Researcher: This site on the phage gp6-like head-tail connector protein mixes greasy helical surface with hydroxyl groups and charges of both signs. How can a nanobody cover the former while satisfying the latter?

The target sequence is: MITLTDIKQHLRLDLNPDSETDPELQRMLDAAMDHVSQYLNRPVPWTDESSSEDVFPASVQAAVLLIVGDLYENREGATNGSVITANPTVERLLHMYRVGLGV

The starting nanobody is: QVQLVESGGGLVQAGGSLRLSCAASGRTLSEYTNGWFRQAPGKEREFVAVVLPNDRWRDYAHSVKGRFTISRDNAKNTVYLQMNSLKPEDTAVYYCAVFGTIKSEDDEDYWGQGTQVTVSS

Structure prediction before any mutation:
């Protein structure tokens, strides 16, 4: 599971709790997780049916972190975080874990 | 300025092995997500392998799991792709990538020029 500590390390921020920025970072993480879940058409993380273990692959984690980075960079931009734009690198990281991908 | 230089590609028989290298300058690889991607003729670039910062988590495309291994030598600031049991389907130009964390200034995603891998049947 990705934590606020993981996000702060990714963004190179102070690891100490910050009552003003931590809720904002959590919202960015939640948005990134939701976007990835929608793209994959599955809950993230998910349960592997054969082992009953939770699965959160490194490529999926990398995609979530990239999206958080985009949201953080554009937190005051002209298109203020309302739409996460498709990123080919994110899509390449996620592609093999999409469910319902068929023909 | 970040530069990535791939090497180690070439022609190899099916069942053979190659080790790709990606030497980086201008960025400390261990602090960023590093990946390998490939592009076969007439196809889009596809994911091959990724390693997260601090070498704790790695992932691979389903088609290469068990055959390919991503690794990093922090002293040489170099990421590797060990490719074993190669198949003709692995023929492609292989690219290394270093992903940014904040997409501003010099914290962008960077890609190498690519190295050709050809696997003969």
């Amino acid at each position: 599971m990705i934590t606020l500590t993981d996000i702060k390390q990714h963004l190179r921020l102070d690891l100490n709790p910050d009552s003003e920025t931590d809720p904002e970072l959590q919202r960015m993480l939640d948005a990134a997780m939701d976007h990835v879940s929608q793209y994959l058409n599955r809950p993230v993380p998910w349960t592997d049916e054969s082992s009953s273990e939770d699965v959160f692959p490194a490529s999926v984690q990398a995609a979530v972190l990239l999206i958080v980075g985009d949201l953080y960079e554009n937190r005051e931009g002209a298109t203020n975080g309302s739409v996460i734009t498709a990123n080919p690198t994110v899509e390449r990281l996620l592609h093999m874990y999409r469910v319902g991908l068929g023909v | 300025q970040v530069q990535l230089v791939e090497s180690g590609g070439g022609l190899v028989q099916a069942g053979g092995s190659l080790r790709l290298s990606c030497a980086a300058s201008g960025r400390t690889l261990s602090e960023y997500t590093n990946g390998w991607f490939r592009q076969a003729p007439g196809k889009e670039r596809e994911f091959v392998a990724v390693v997260l910062p601090n070498d704790r988590w790695r992932d691979y495309a389903h088609s290469v799991k068990g055959r390919f291994t991503i690794s990093r030598d922090n002293a040489k600031n170099t990421v590797y792709l060990q490719m074993n049991s190669l198949k003709p389907e692995d023929t492609a130009v292989y690219y290394c990538a270093v992903f940014g964390t904040i997409k501003s200034e010099d914290d962008e995603d960077y890609w190498g020029q690519g190295t050709q891998v050809t696997v003969s049947s």

Modeller: Every structure and binding effect we discuss is computed rather than measured. Numbering runs sequentially along each chain, and each mutant is compared with the template, the best design so far.

Researcher: Take E to W at position 31 in CDR1 and L to I at 52 in CDR2. E31 forms a salt bridge with target R12, and L52 rests on target A58, Q61 and A62. Is the binder improved?

Modeller: It appears not; predicted binding worsens, and no reliable pose emerges. Losing the charge pair or reshaping position 52 could be responsible.

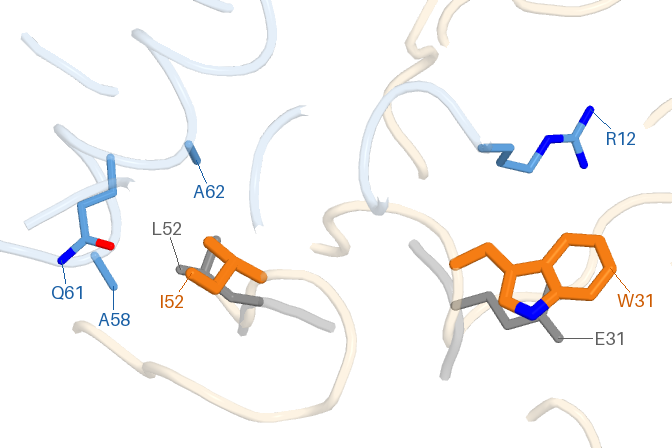
Mutations E to W at 31 and L to I at 52, with old side chains gray, new ones orange, and target R12, A58, Q61 and A62 blue. In every panel, a dashed line is a polar contact in that particular model; only those that persist from model to model count as bonds in the text.

Researcher: W57 in CDR2 lies against target A58. Is the mutant with W to D at position 57 a stronger binder?

Modeller: Yes, far stronger in the prediction, and it becomes the template. Aspartate still touches target A58, so the contacts don't explain the gain. Perhaps this spot suits a small, charged group better than a bulky ring.

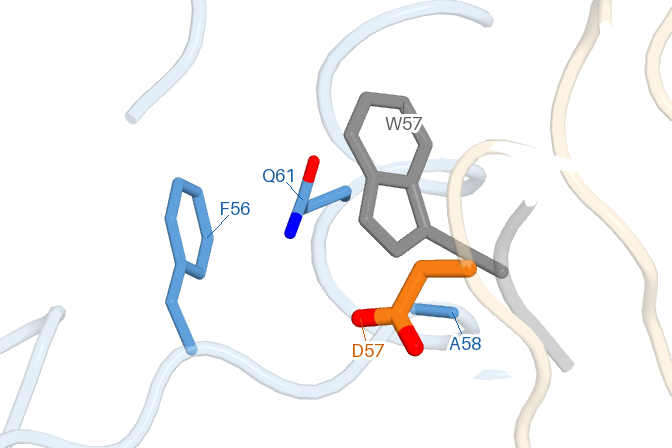
W to D at position 57, with target F56, A58 and Q61.

Researcher: Consider Y to F at position 32, R to D at 56 and, in CDR3, F to L at 99 and S to R at 104. Y32 touches target R12, R56 bonds to target D6 and Q61, F99 covers target L66, T89 and L93, and S104's backbone bonds to target E73. Could these mutations tighten the hold?

Modeller: No, the modelled hold stays similar, so the template stands. F32 keeps target R12, L99 keeps only target T89, and positions 56 and 104 disengage. The binder's E31 salt bridge also goes, though a new backbone bond from G100 to target H10 may compensate.

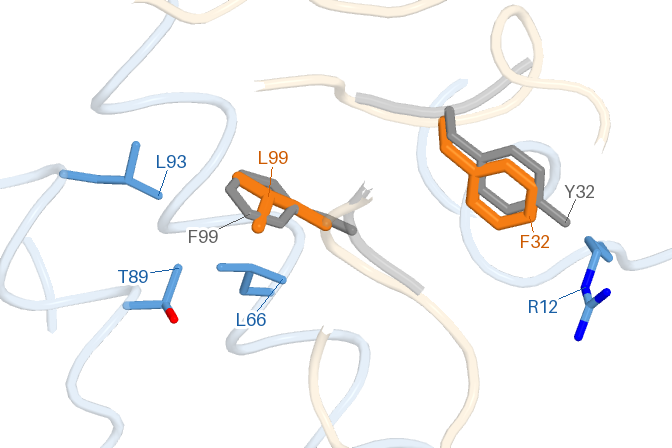
F to L at 99 and Y to F at 32, with target R12, L66, T89 and L93.

Researcher: D59 in CDR2 touches target A58 and hydrogen-bonds to target S59 and Y97. Frankly, is D to Y at position 59 good or bad news?

Modeller: Bad news: predicted binding suffers greatly, with no dependable pose. A large ring probably cannot reproduce the carboxylate's bonds to those hydroxyls.

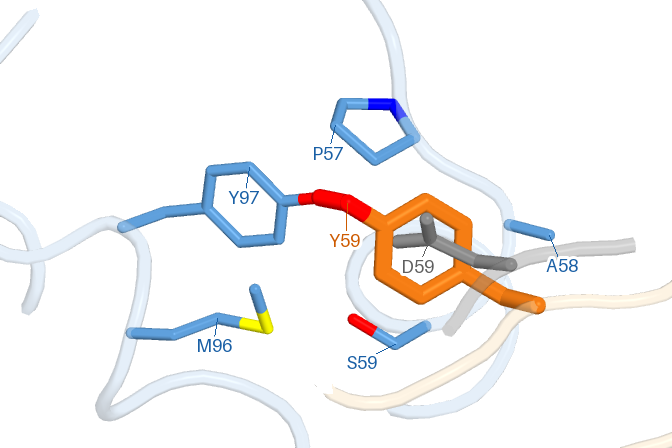
D to Y at position 59, with target A58, S59 and Y97.

Researcher: Can I order D to I at position 59, facing those same hydroxyls, without losing binding?

Modeller: No, binding is expected to drop sharply, and the binder's placement becomes uncertain. Isoleucine is smaller than tyrosine and its side chain cannot hydrogen-bond, suggesting the problem goes beyond bulk.

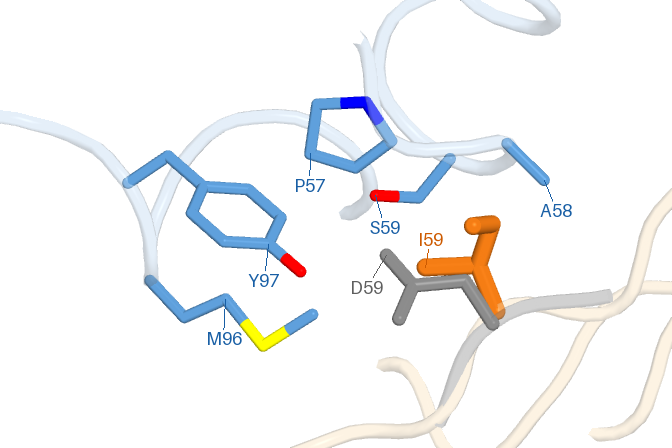
D to I at position 59, overlaid on the template's pose, with target S59 and Y97.

Researcher: Now F to L at position 99 with G to T at 100. F99 covers target L66, T89 and L93, while G100 grazes target H10 and L66. Will the binder engage more strongly?

Modeller: Yes, more strongly by prediction, and both mutations join the template. L99 retains only target L93, T100's backbone bonds to target H10, and binder I102 gains target D70 and N87. The loop may settle better, but neither mutation can take sole credit.

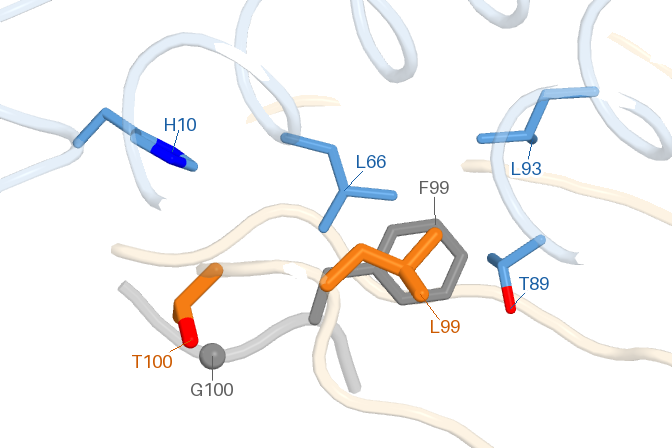
F to L at 99 and G to T at 100, with target H10, L66, T89 and L93.

Researcher: In this template, D59 still bonds to target S59 and Y97. Is it improved by D to I at position 59?

Modeller: It appears not; computed binding is far worse, again without a trustworthy pose. The altered CDR3 seemingly cannot make up for those bonds.

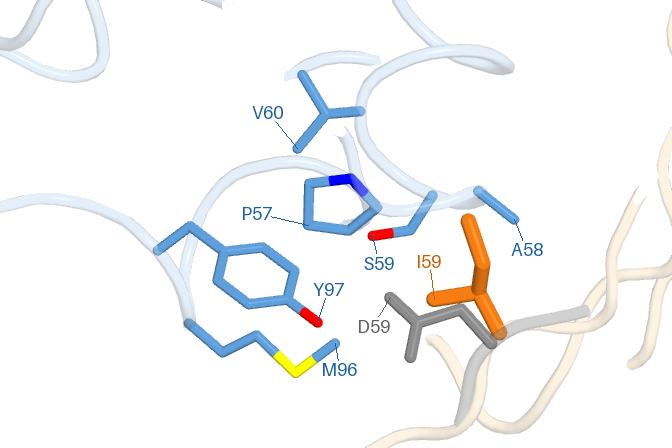
D to I at position 59, overlaid on the template's pose, with target S59, V60 and Y97.

Researcher: Take R to N at position 56 and D to S at 59. R56 bonds to target Q61, and D59 to the same hydroxyls. Is this mutant stronger?

Modeller: No, it's predicted to be weaker. N56 has no lasting partner, and the new serine bonds to the backbone of target S59 but misses target Y97. Polarity alone may be insufficient at 59, although position 56 could contribute.

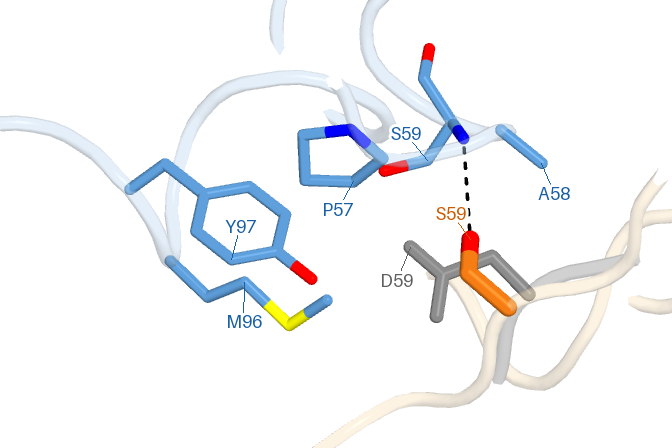
D to S at position 59, with target A58, S59 and Y97.

Researcher: Next come N to F at position 54, D to S at 57, T to S at 101 and E to Y at 105. N54 bonds to target Q9, D57 touches target A58, T101 bonds to the target backbone at G69 and D70, and E105 pairs with target R92. Could the hold tighten?

Modeller: No, the modelled hold is looser. F54 and S101 touch target Q9 and G69 respectively without hydrogen bonds, S57 only brushes target A58, and Y105 loses the salt bridge. The combined polar losses probably account for it.

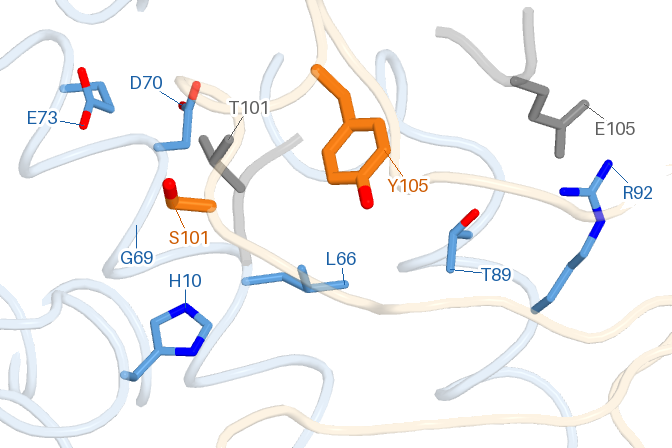
T to S at 101 and E to Y at 105, with target G69, D70 and R92.

Researcher: Besides making those backbone bonds, T101 leans on target G69 and E73. Is T to S at position 101 alone good or bad news?

Modeller: It's neutral news for predicted binding, and the template stays. Serine gives up those bonds but gains one to target H10, plausibly an even trade.

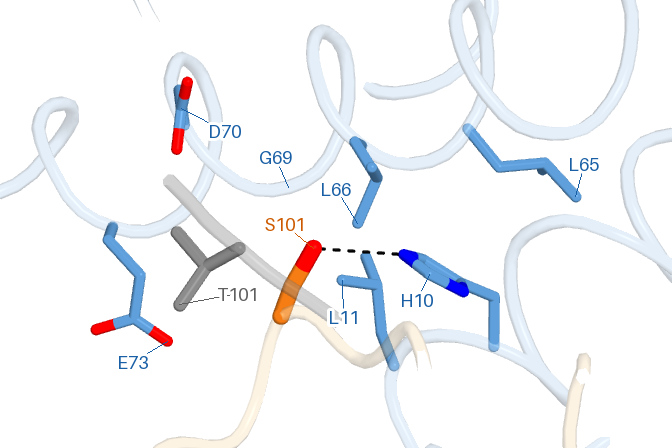
T to S at position 101, with target H10, G69, D70 and E73.

Researcher: D57 touches target A58, and L99 target L93. Can I order D to Q at position 57 with L to F at 99 without losing binding?

Modeller: No, expected binding drops. Q57 adds bonds to target Q61 and the target backbone at F56, and F99 regains target L66 and T89. However, T100 loses its bond to target H10, and I102 leaves target D70 and N87. Local gains may cost the loop its fit.

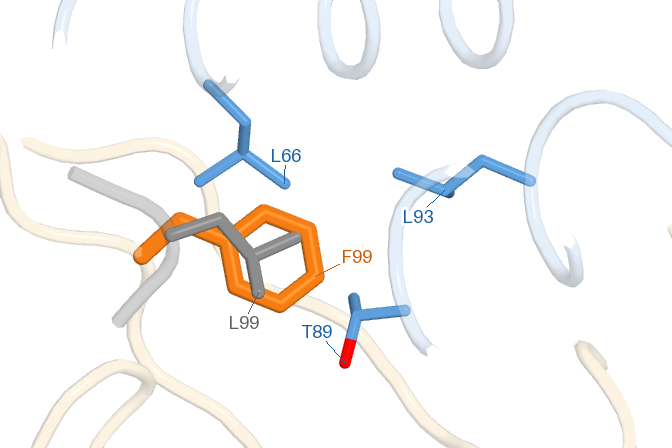
L to F at position 99, with target L66, T89 and L93.

Researcher: L52 sits on target A58, Q61 and A62, and K103 in CDR3 pairs with target E73. Will L to Y at position 52 and K to F at 103 let the binder engage more strongly?

Modeller: No, far less strongly by prediction, with no convincing pose. Crowding at 52, the missing positive charge, or both could explain it.

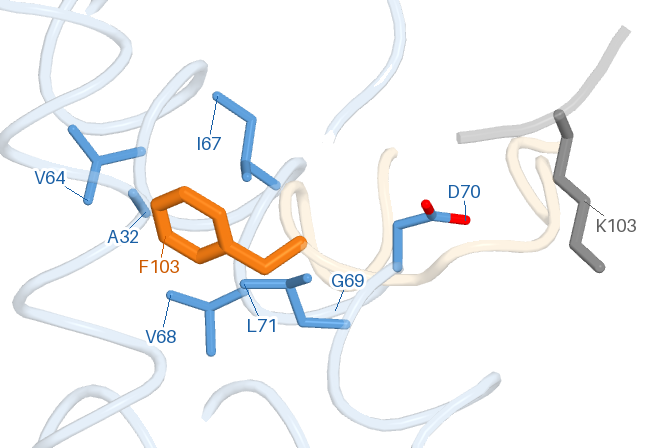
K to F at position 103, overlaid on the template's pose, with target I67, D70 and L71.

Researcher: I102 in CDR3 contacts target L66, D70, N87 and V90. Is the binder improved by I to T at position 102?

Modeller: It appears not; computed binding hardly changes, so isoleucine stays. Threonine loses target V90 but bonds to target D70 and, through its backbone, target N87. On this mixed surface, hydrogen bonds may offset lost hydrophobic contact.

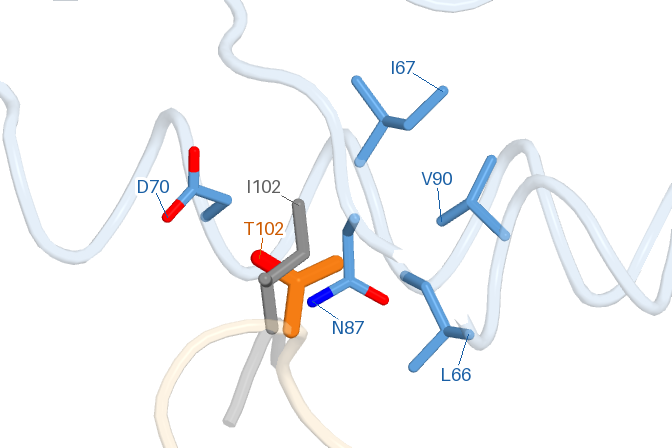
I to T at position 102, with target L66, D70, N87 and V90.

Researcher: Consider E to G at position 31, Y to R at 32, P to S at 53 and L to Y at 99. E31 and Y32 hold target R12, P53 has no regular partner, and L99 touches target L93. Is this mutant stronger?

Modeller: No, it's predicted to be far weaker. G31 loses the salt bridge, and R32 puts positive charge beside target R12. S53 stays unengaged, while Y99 shifts to target L66 and T89. Replacing attraction with repulsion is a likely cause, though not an isolated one.

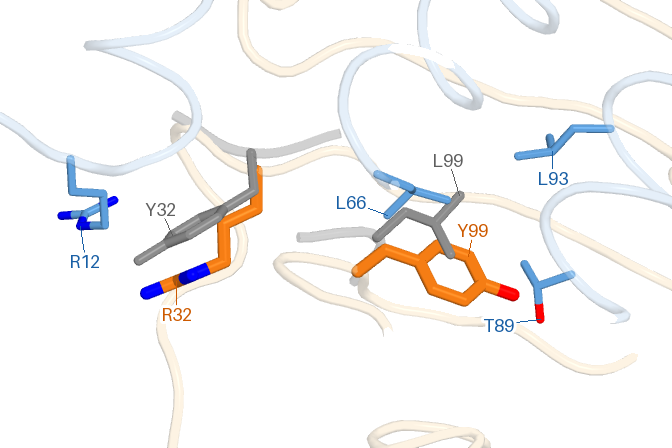
L to Y at 99 and Y to R at 32, with target R12, L66 and T89.

Researcher: Now P to L at position 53, R to T at 58, T to S at 101 and I to F at 102. P53 is unengaged, R58 skims target A58, T101 meets target G69, D70 and E73, and I102 meets target L66, D70, N87 and V90. Could the hold tighten?

Modeller: Yes, the modelled hold is tighter, and this becomes the template. L53 reaches target Q9 and H10, F102 adds target I67, and S101 bonds to target E73, while T58 remains marginal. Since S101 alone is neutral, extra packing at 53 and 102 is a plausible explanation, but their effects aren't separated.

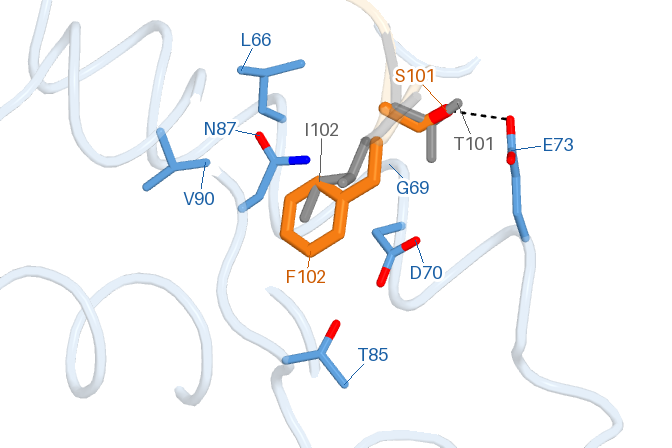
I to F at 102 and T to S at 101, with target L66, D70, E73, N87 and V90.

Researcher: Take L to F at position 52, D to K at 59, L to I at 99 and K to H at 103. L52 covers target A58, Q61 and A62, D59 bonds to target S59 and Y97, L99 now touches target L66, and K103 pairs with target E73. Good or bad news?

Modeller: Bad news: predicted binding suffers heavily, and no credible pose results. That fits the other replacements of binder D59, although any of these mutations could contribute.

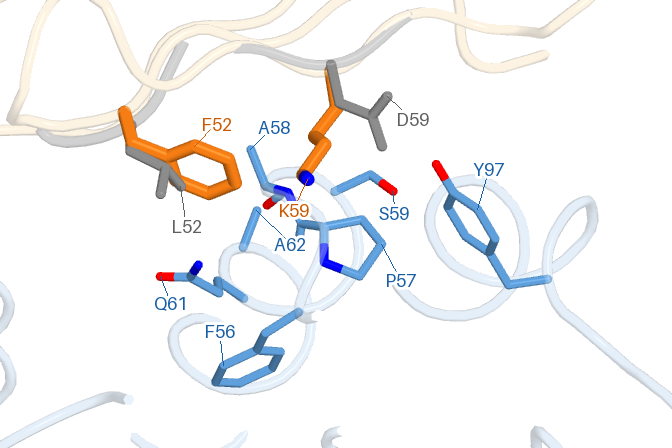
D to K at 59 and L to F at 52, overlaid on the template's pose, with target A58, S59, A62 and Y97.

Researcher: What about Y to W at position 32, L to F at 52, D to S at 57 and L to M at 99? Y32 bonds to target R12, L52 covers target A58, Q61 and A62, D57 touches target A58, and L99 target L66. Can I order this without losing binding?

Modeller: No, expected binding falls steeply. W32 touches target R12 without the hydrogen bond, F52 trades target A58 for L65, S57 makes only glancing contact, and M99 moves to target L93. Binder L53 also leaves target Q9 and H10, so the larger rings may be displacing their neighbours.

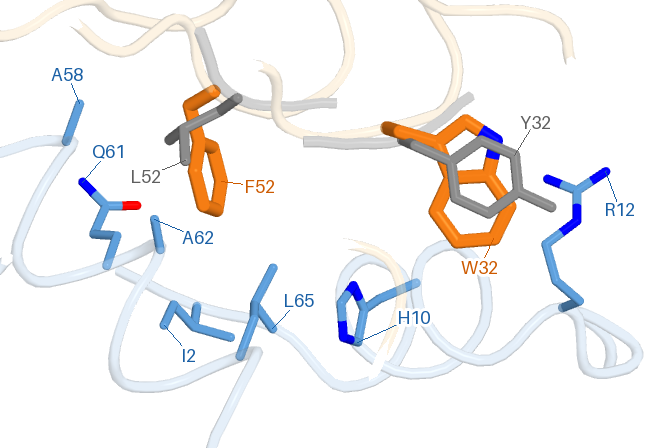
L to F at 52 and Y to W at 32, with target R12, A58, Q61, A62 and L65.

Researcher: Which design comes out best overall?

Modeller: The current template, predicted to bind far better than the start. It carries P to L at position 53, W to D at 57, R to T at 58, F to L at 99, G to T at 100, T to S at 101 and I to F at 102.

Its sequence is: QVQLVESGGGLVQAGGSLRLSCAASGRTLSEYTNGWFRQAPGKEREFVAVVLLNDRDTDYAHSVKGRFTISRDNAKNTVYLQMNSLKPEDTAVYYCAVLTSFKSEDDEDYWGQGTQVTVSS

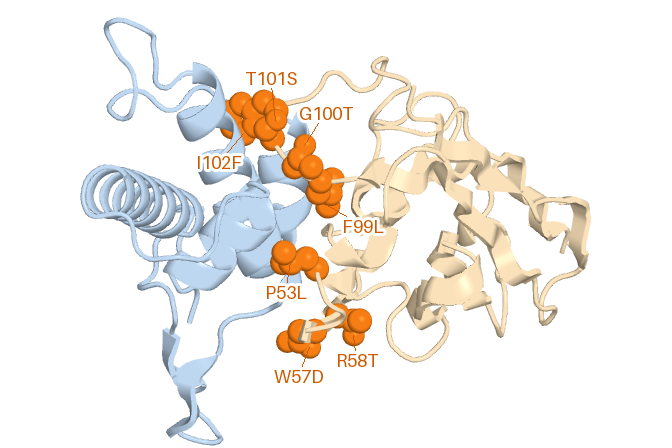
The whole final complex, with the target pale blue, the binder pale orange and mutated side chains as orange spheres.

Researcher: So what does this target want from a binder?

Modeller: The predictions most clearly favor aspartate at binder position 59, facing target S59 and Y97, and aspartate over tryptophan at 57. Combined mutations suggest keeping complementary charges: binder E31, K103 and E105 opposite target R12, E73 and R92.

For packing, the favored design uses leucines at 52, 53 and 99 and phenylalanine at 102, with T100's backbone bonding to target H10. Binder positions 101 and 102 tolerate some variation. Framework residues F37, R45, F47 and H62 cover the target helix around R92 and M96, though no mutant tests them.

The predictions argue against replacing binder D59 and, less directly, against aromatic rings at 52 or positive charge beside target R12.